Q: The target is a YfbU family protein from Dyadobacter: MIPTTLTLEQRQMLINQFRLLLVVENEEQQEQLAKRIEILEKGYTGLYPKVFDQLYEEIPISVYNDVEAILAMYKRINESVRNLPISEQELLNLASLEFEGFDDNNEMYYHMMSYLVDRMDEHHDYRGRNLRSHNPLSMVKYNKMLAVYNRLQIANSSHYSSNELQEFIDALIEEVNDEIKENELDETEAGK

The starting minibinder is: GLQAALRQIKRAARQTGDPLLKFAANDIIGATERTKERRNGRPTLTEKVVIALLVIDFVAYFTATTDSPEDKRLLRELERDVNPFIDEIKNS

The predicted pose of the binder on its target:
Amino acid sequence: MIPTTLTLEQRQMLINQFRLLLVVENEEQQEQLAKRIEILEKGYTGLYPKVFDQLYEEIPISVYNDVEAILAMYKRINESVRNLPISEQELLNLASLEFEGFDDNNEMYYHMMSYLVDRMDEHHDYRGRNLRSHNPLSMVKYNKMLAVYNRLQIANSSHYSSNELQEFIDALIEEVNDEIKENELDETEAGK
Amino acid sequence: GLQAALRQIKRAARQTGDPLLKFAANDIIGATERTKERRNGRPTLTEKVVIALLVIDFVAYFTATTDSPEDKRLLRELERDVNPFIDEIKNS
Repeated sequence: MIPTTLTLEQRQMLINQFRLLLVVENEEQQEQLAKRIEILEKGYTGLYPKVFDQLYEEIPISVYNDVEAILAMYKRINESVRNLPISEQELLNLASLEFEGFDDNNEMYYHMMSYLVDRMDEHHDYRGRNLRSHNPLSMVKYNKMLAVYNRLQIANSSHYSSNELQEFIDALIEEVNDEIKENELDETEAGK
Repeated sequence: GLQAALRQIKRAARQTGDPLLKFAANDIIGATERTKERRNGRPTLTEKVVIALLVIDFVAYFTATTDSPEDKRLLRELERDVNPFIDEIKNS
């Protein structure tokens, strides 16, 4: 957590703490403390990360909301698939509908989900599972699927039909087709 | 004593979820451990006074910022363990 602003009370408490620590800490710590005090006294908000460098970076509420939305979507998808007759399940590309975890570029999402599953004892289907993805496009996949999820907005007690599940799958295919179409247009214009 | 006060400081910071209380609690505990290491487990009176003042600053901030009945109960529990430590220092 790295605050971008502090209340007067927060600044005063921290300054008091650091000034008291100056009395008992060694020379190396005293130099660091003096800088912390100056940063807070002058209100140099851009330097607050230097004061709080021992804390893990705060995870934005948007990361929490995104993780919860992704997992709610997959819960609904998985329940809907299980509700289909097996013959209909076999007609769907179920591998496209699997949660893959979070990739190395999305460490905050991985850590948020791990905490929800392991420490908050939520989302029990994921207990003990590997939550890491080796696909760097996993978050792109989820965002496309969330667009479908938000658009469909079915009743809480309802399940997706096989056609609605196919819309999730089609959203992933459409991006590939759009990339191919854009490349073809670029080649035509460059073709002189 | 000191250890009971430190446990309550850590508990209060954890249960309120205030990141500045967590930061301050870690600093107080860290300073205490570092002074104990330098002194083979026995901080000087000056070091104990400083630690007491750090604790008072923590409690003053918590008092000024708490609103909920649960946090006020935590504050009373914290003061119960802090006040004997402060009294020890005053009587030294």

A: All structures and binding effects here are computed and await experimental confirmation.

Q: Does A31Q+L54R, in binder helices 2 and 3, improve recognition of the target?

A: The starting design has no reliable pose, so the contacts of its Ala31 and Leu54 are unknown. Predicted recognition worsens. The variant cannot be placed reliably either, leaving the cause open.

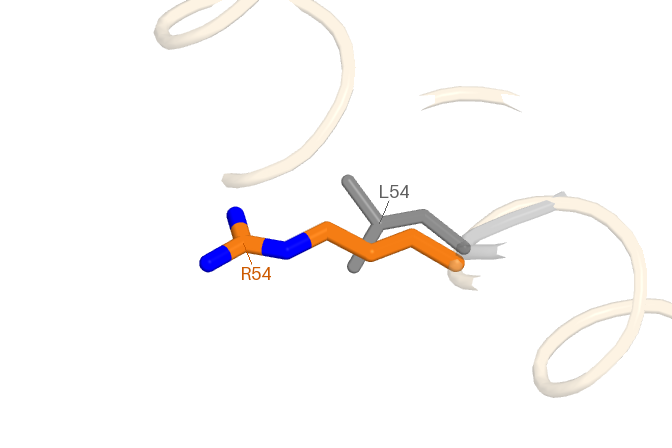
L54R, with the old binder overlaid on the new pose, the old side chain gray and the new orange; target residues, otherwise blue, are too distant to appear. Dashes in these pictures mark polar contacts in a single prediction; only those that persist from model to model count as bonds in the text.

Q: Following D27M+V50F, in the same helices, how does the binder compare with the start?

A: The partners of its Asp27 and Val50 are equally uncertain. It is predicted to bind worse. With no trustworthy pose, neither change can be singled out.

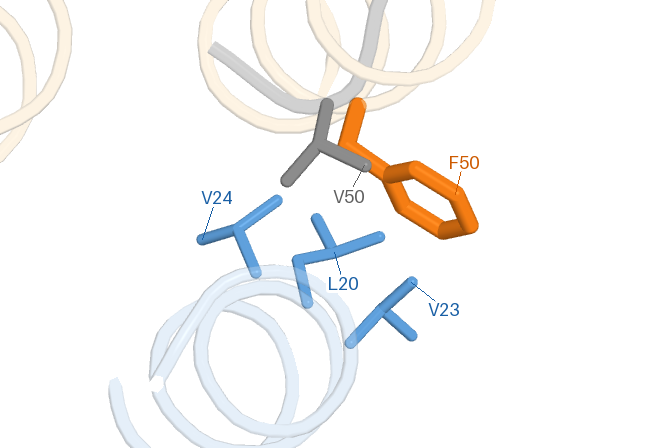
V50F beside target Leu20, Val23 and Val24.

Q: Does D27N strengthen or weaken the complex?

A: Replacing that same aspartate strengthens the modelled complex, and this becomes the working design. A clear pose emerges, with binder Asn27 resting against target Gln17 and hydrogen bonding to it. An amide can both donate and accept hydrogen bonds, which probably suits this partner.

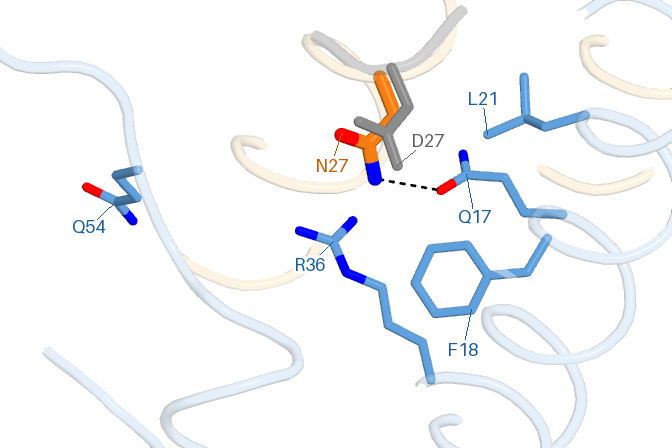
D27N among target Gln17, Phe18, Leu21, Arg36 and Gln54.

Q: Does R34F, in helix 2, improve recognition?

A: Binder Arg34 forms a salt bridge with target Glu25. Recognition is predicted to worsen. Phenylalanine only grazes target Val24, Glu25 and Asn26, apparently giving up a charge pair for little packing.

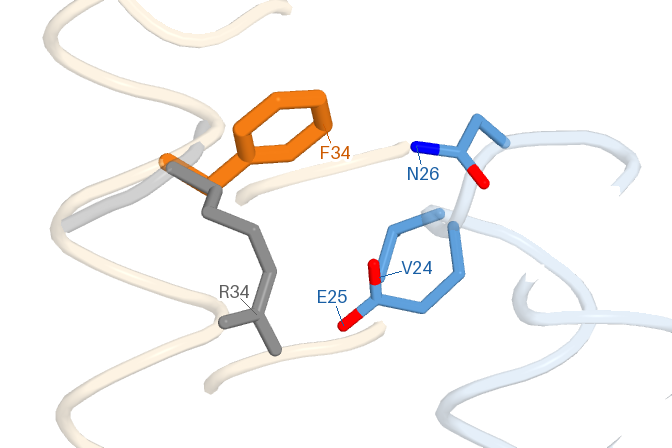
R34F near target Val24, Glu25 and Asn26.

Q: After Y61F, in helix 3, how does binding compare with the working design?

A: Binder Tyr61 lies against target Glu9, Gln10 and Met13, and hydrogen bonds to Gln10. The variant is predicted to bind better, and the change is kept. Phe61 contacts target Gln10, Met13 and Leu14, while binder Thr65 now bonds to Gln10. The binder's Leu20 leaves those same target residues for Pro3. A ring without the hydroxyl may fit this partly nonpolar patch better.

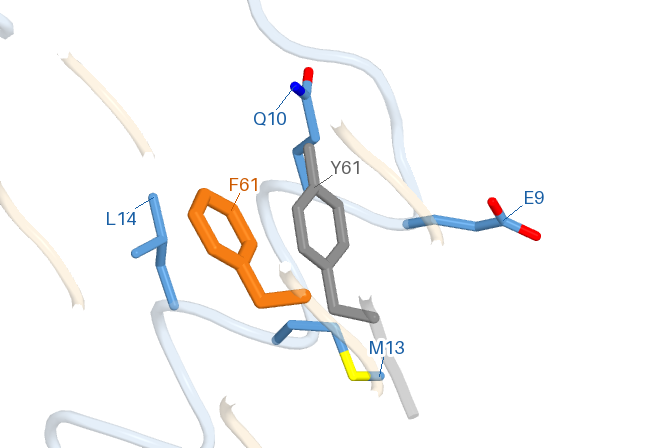
Y61F with target Glu9, Gln10, Met13 and Leu14.

Q: Does L54D make the complex stronger or weaker?

A: Binder Leu54 nestles against target Gln17, Leu20 and Leu21. The computed complex is far weaker. No dependable pose remains, probably because burying a charge against leucines is costly.

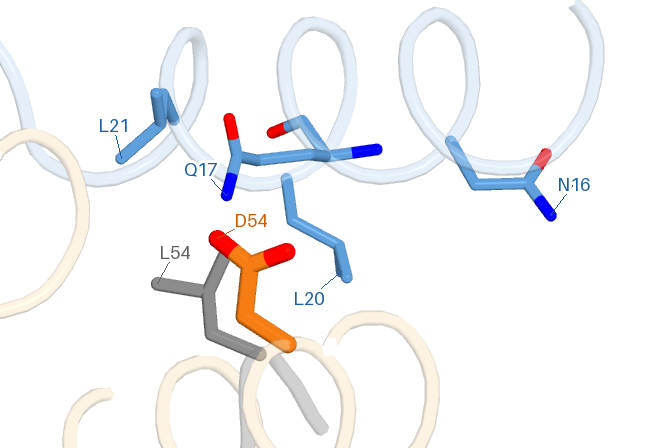
L54D overlaid on the earlier pose, with target Asn16, Gln17, Leu20 and Leu21.

Q: Is the target recognized better with R38F, in helix 2?

A: Binder Arg38 hydrogen bonds to the backbone of target Val24. Predicted recognition is essentially unaffected, so the change is not kept. Phe38 finds no lasting partner, suggesting that the bond is dispensable.

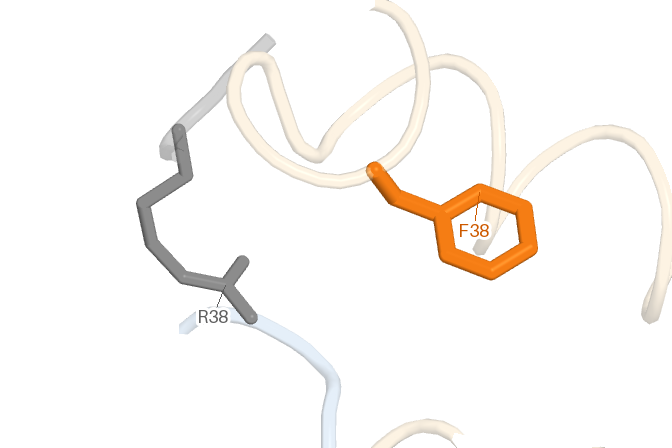
R38F, with the old binder overlaid on the new pose and no target residue close enough to draw.

Q: How does the binder compare following R34K?

A: Its Arg34 pairs with target Glu25. Expected binding is comparable, and arginine stays. Lysine preserves the salt bridge that phenylalanine loses, so positive charge seems to be what counts.

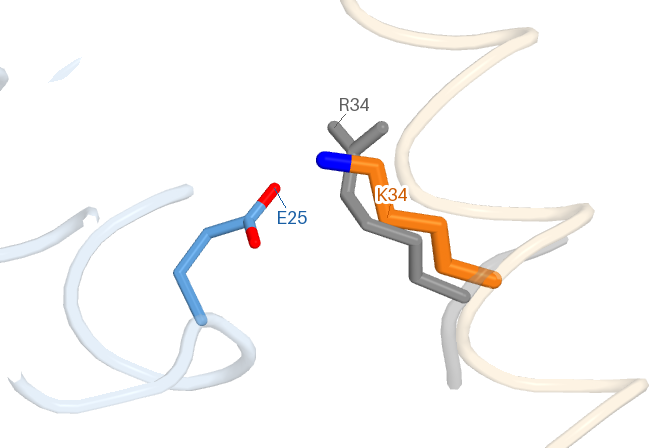
R34K beside target Glu25.

Q: Does T65L, in helix 3, strengthen or weaken the complex?

A: Binder Thr65 hydrogen bonds to target Gln10. The change is predicted to do neither and is set aside. Leu65 leans on Gln10 instead, and that packing, with shifts elsewhere, may offset the lost bond.

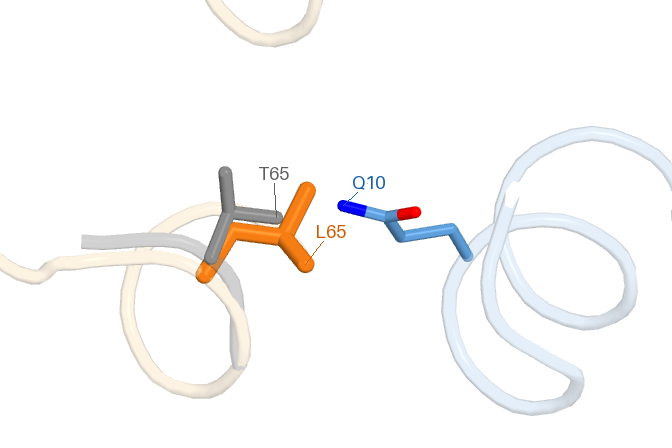
T65L by target Gln10, with the old binder overlaid on the new pose.

Q: Does N27D improve recognition now that the binder carries Phe61?

A: Binder Asn27 touches and hydrogen bonds to target Gln17. Modelled recognition worsens. Asp27 meets target Leu21 and forms a salt bridge with Arg36, but these apparently do not make up for losing Gln17.

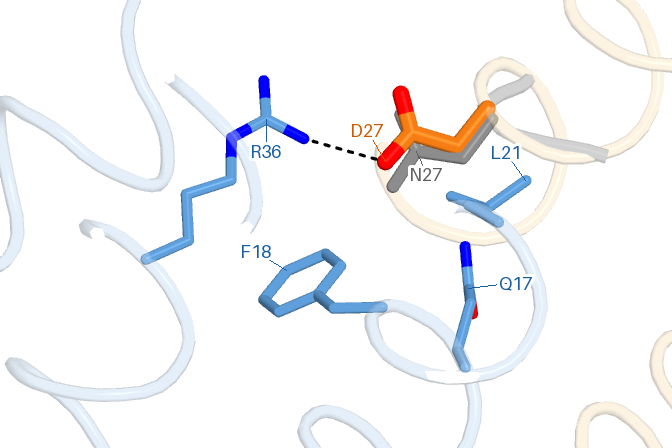
N27D with target Gln17, Phe18, Leu21 and Arg36.

Q: With D57P, in helix 3, how does binding compare?

A: Binder Asp57 contacts target Met13 and Asn16 and hydrogen bonds to the Gln17 backbone. Predicted binding is about the same, so aspartate stays. Pro57 makes no steady contact, while binder Leu20 returns to target Gln10, Met13 and Leu14. That may compensate, though proline usually strains a helix.

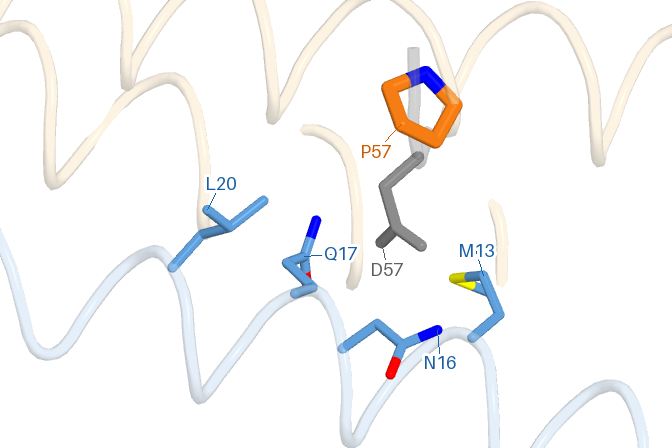
D57P near target Met13, Asn16, Gln17 and Leu20.

Q: Does N27R+E47A strengthen or weaken the complex?

A: Binder Asn27 bonds to target Gln17, and Glu47, in binder helix 3, rests on target Val24. The predicted complex weakens greatly. Arg27 sits near target Arg36, and Ala47 has no stable contact. Charge repulsion and the lost hydrogen bond are plausible causes, but neither change is tested alone.

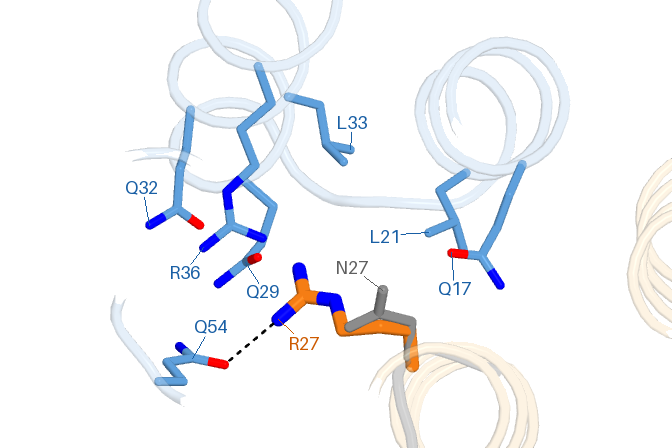
N27R amid target residues including Gln17, Leu21 and Arg36.

Q: Does A31T confer better recognition?

A: Binder Ala31 only brushes target Leu21, Val24 and Glu25. Computed recognition is much the same, and alanine stays. Thr31 reaches Leu21 and hydrogen bonds to Glu25; the contacts do not explain why this brings no gain.

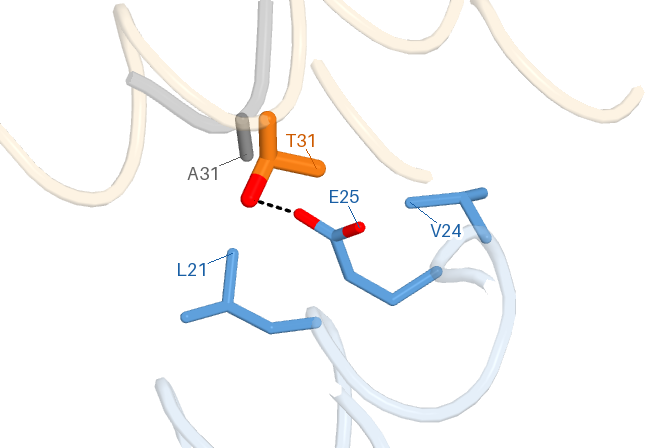
A31T by target Leu21, Val24 and Glu25, with the old binder overlaid on the new pose.

Q: Following R38K+E47I, how does the variant compare with the working design?

A: Binder Arg38 and Glu47 both contact target Val24. It is expected to bind comparably and is not adopted. Lys38 skims target Val24, Glu25 and Asn26, and Ile47 hardly reaches Val24, suggesting that the original contacts add little.

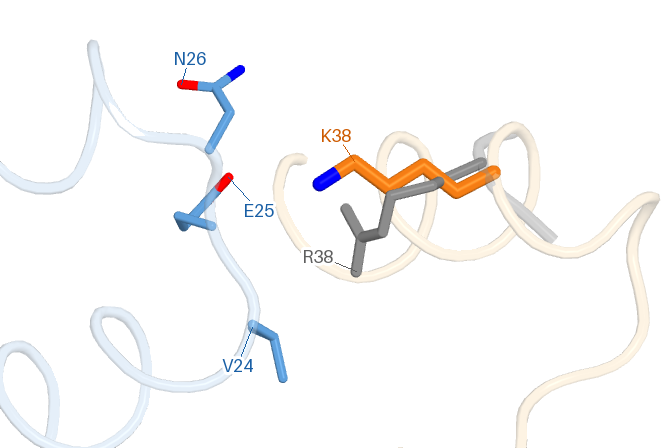
R38K near target Val24, Glu25 and Asn26, with the old binder overlaid on the new pose.

Q: Is the complex stronger or weaker with L53M, in helix 3?

A: Binder Leu53 sits against target Leu20. Predicted strength is about equal, so leucine stays. Methionine covers the same residue, probably serving as a similar nonpolar surface.

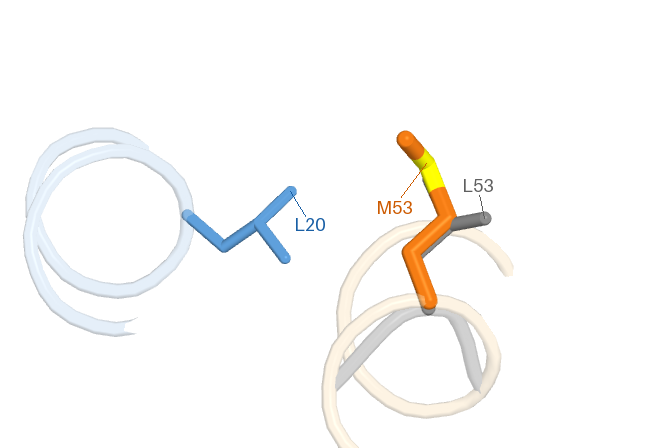
L53M beside target Leu20.

Q: Does I9L+K48R, in helices 1 and 3, improve recognition?

A: Neither Ile9 nor Lys48 of the binder steadily touches the target. Predicted recognition improves, and both changes are kept. The new side chains also lack steady target contacts, but binder Leu20 moves from target Pro3, Leu6 and Phe52 to Gln10, Met13 and Leu14. The effect may be indirect, although a similar shift accompanies D57P without benefit. Neither change can take sole credit.

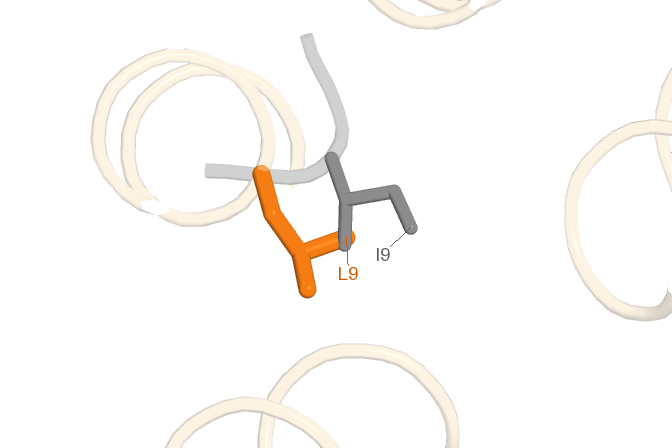
I9L, with no target residue close enough to draw.

Q: Which design is best overall?

A: The one carrying I9L+D27N+K48R+Y61F, which has a confidently modelled interface and is predicted to bind far better than the start: GLQAALRQLKRAARQTGDPLLKFAANNIIGATERTKERRNGRPTLTERVVIALLVIDFVAFFTATTDSPEDKRLLRELERDVNPFIDEIKNS

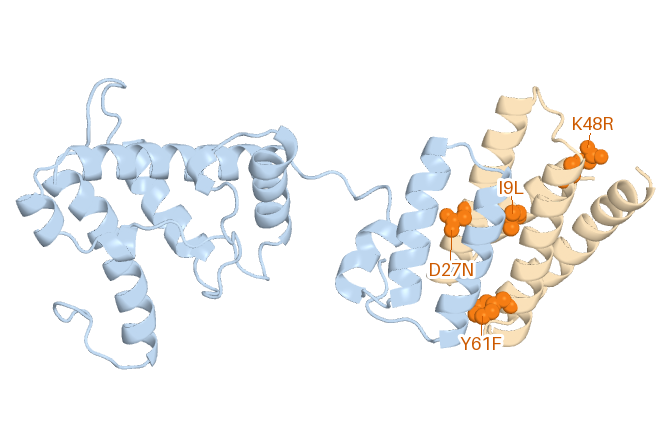
The final complex, with the target pale blue, the binder pale orange and side chains that differ from the start as orange spheres.

Q: What does this target want from a binder?

A: The predictions favor a largely nonpolar face on binder helices 2 and 3, with a few well-placed polar partners. That means a neutral amide at position 27 for target Gln17, a positive side chain at 34 for target Glu25, leucine at 54 against target Leu20 and Leu21, and phenylalanine rather than tyrosine at 61, by target Gln10 and Met13. Binder Leu20, Phe23, Val50 and Phe62 add packing, though none is varied alone, and position 53 accepts leucine or methionine. Away from the contacts, binder Leu9 and Arg48 are favored as a pair, while positions 38, 57 and 65 tolerate the replacements tried.

The predictions argue against aspartate at 27 or 54, against losing the salt bridge at 34 and, less certainly, against placing a positive charge beside target Arg36.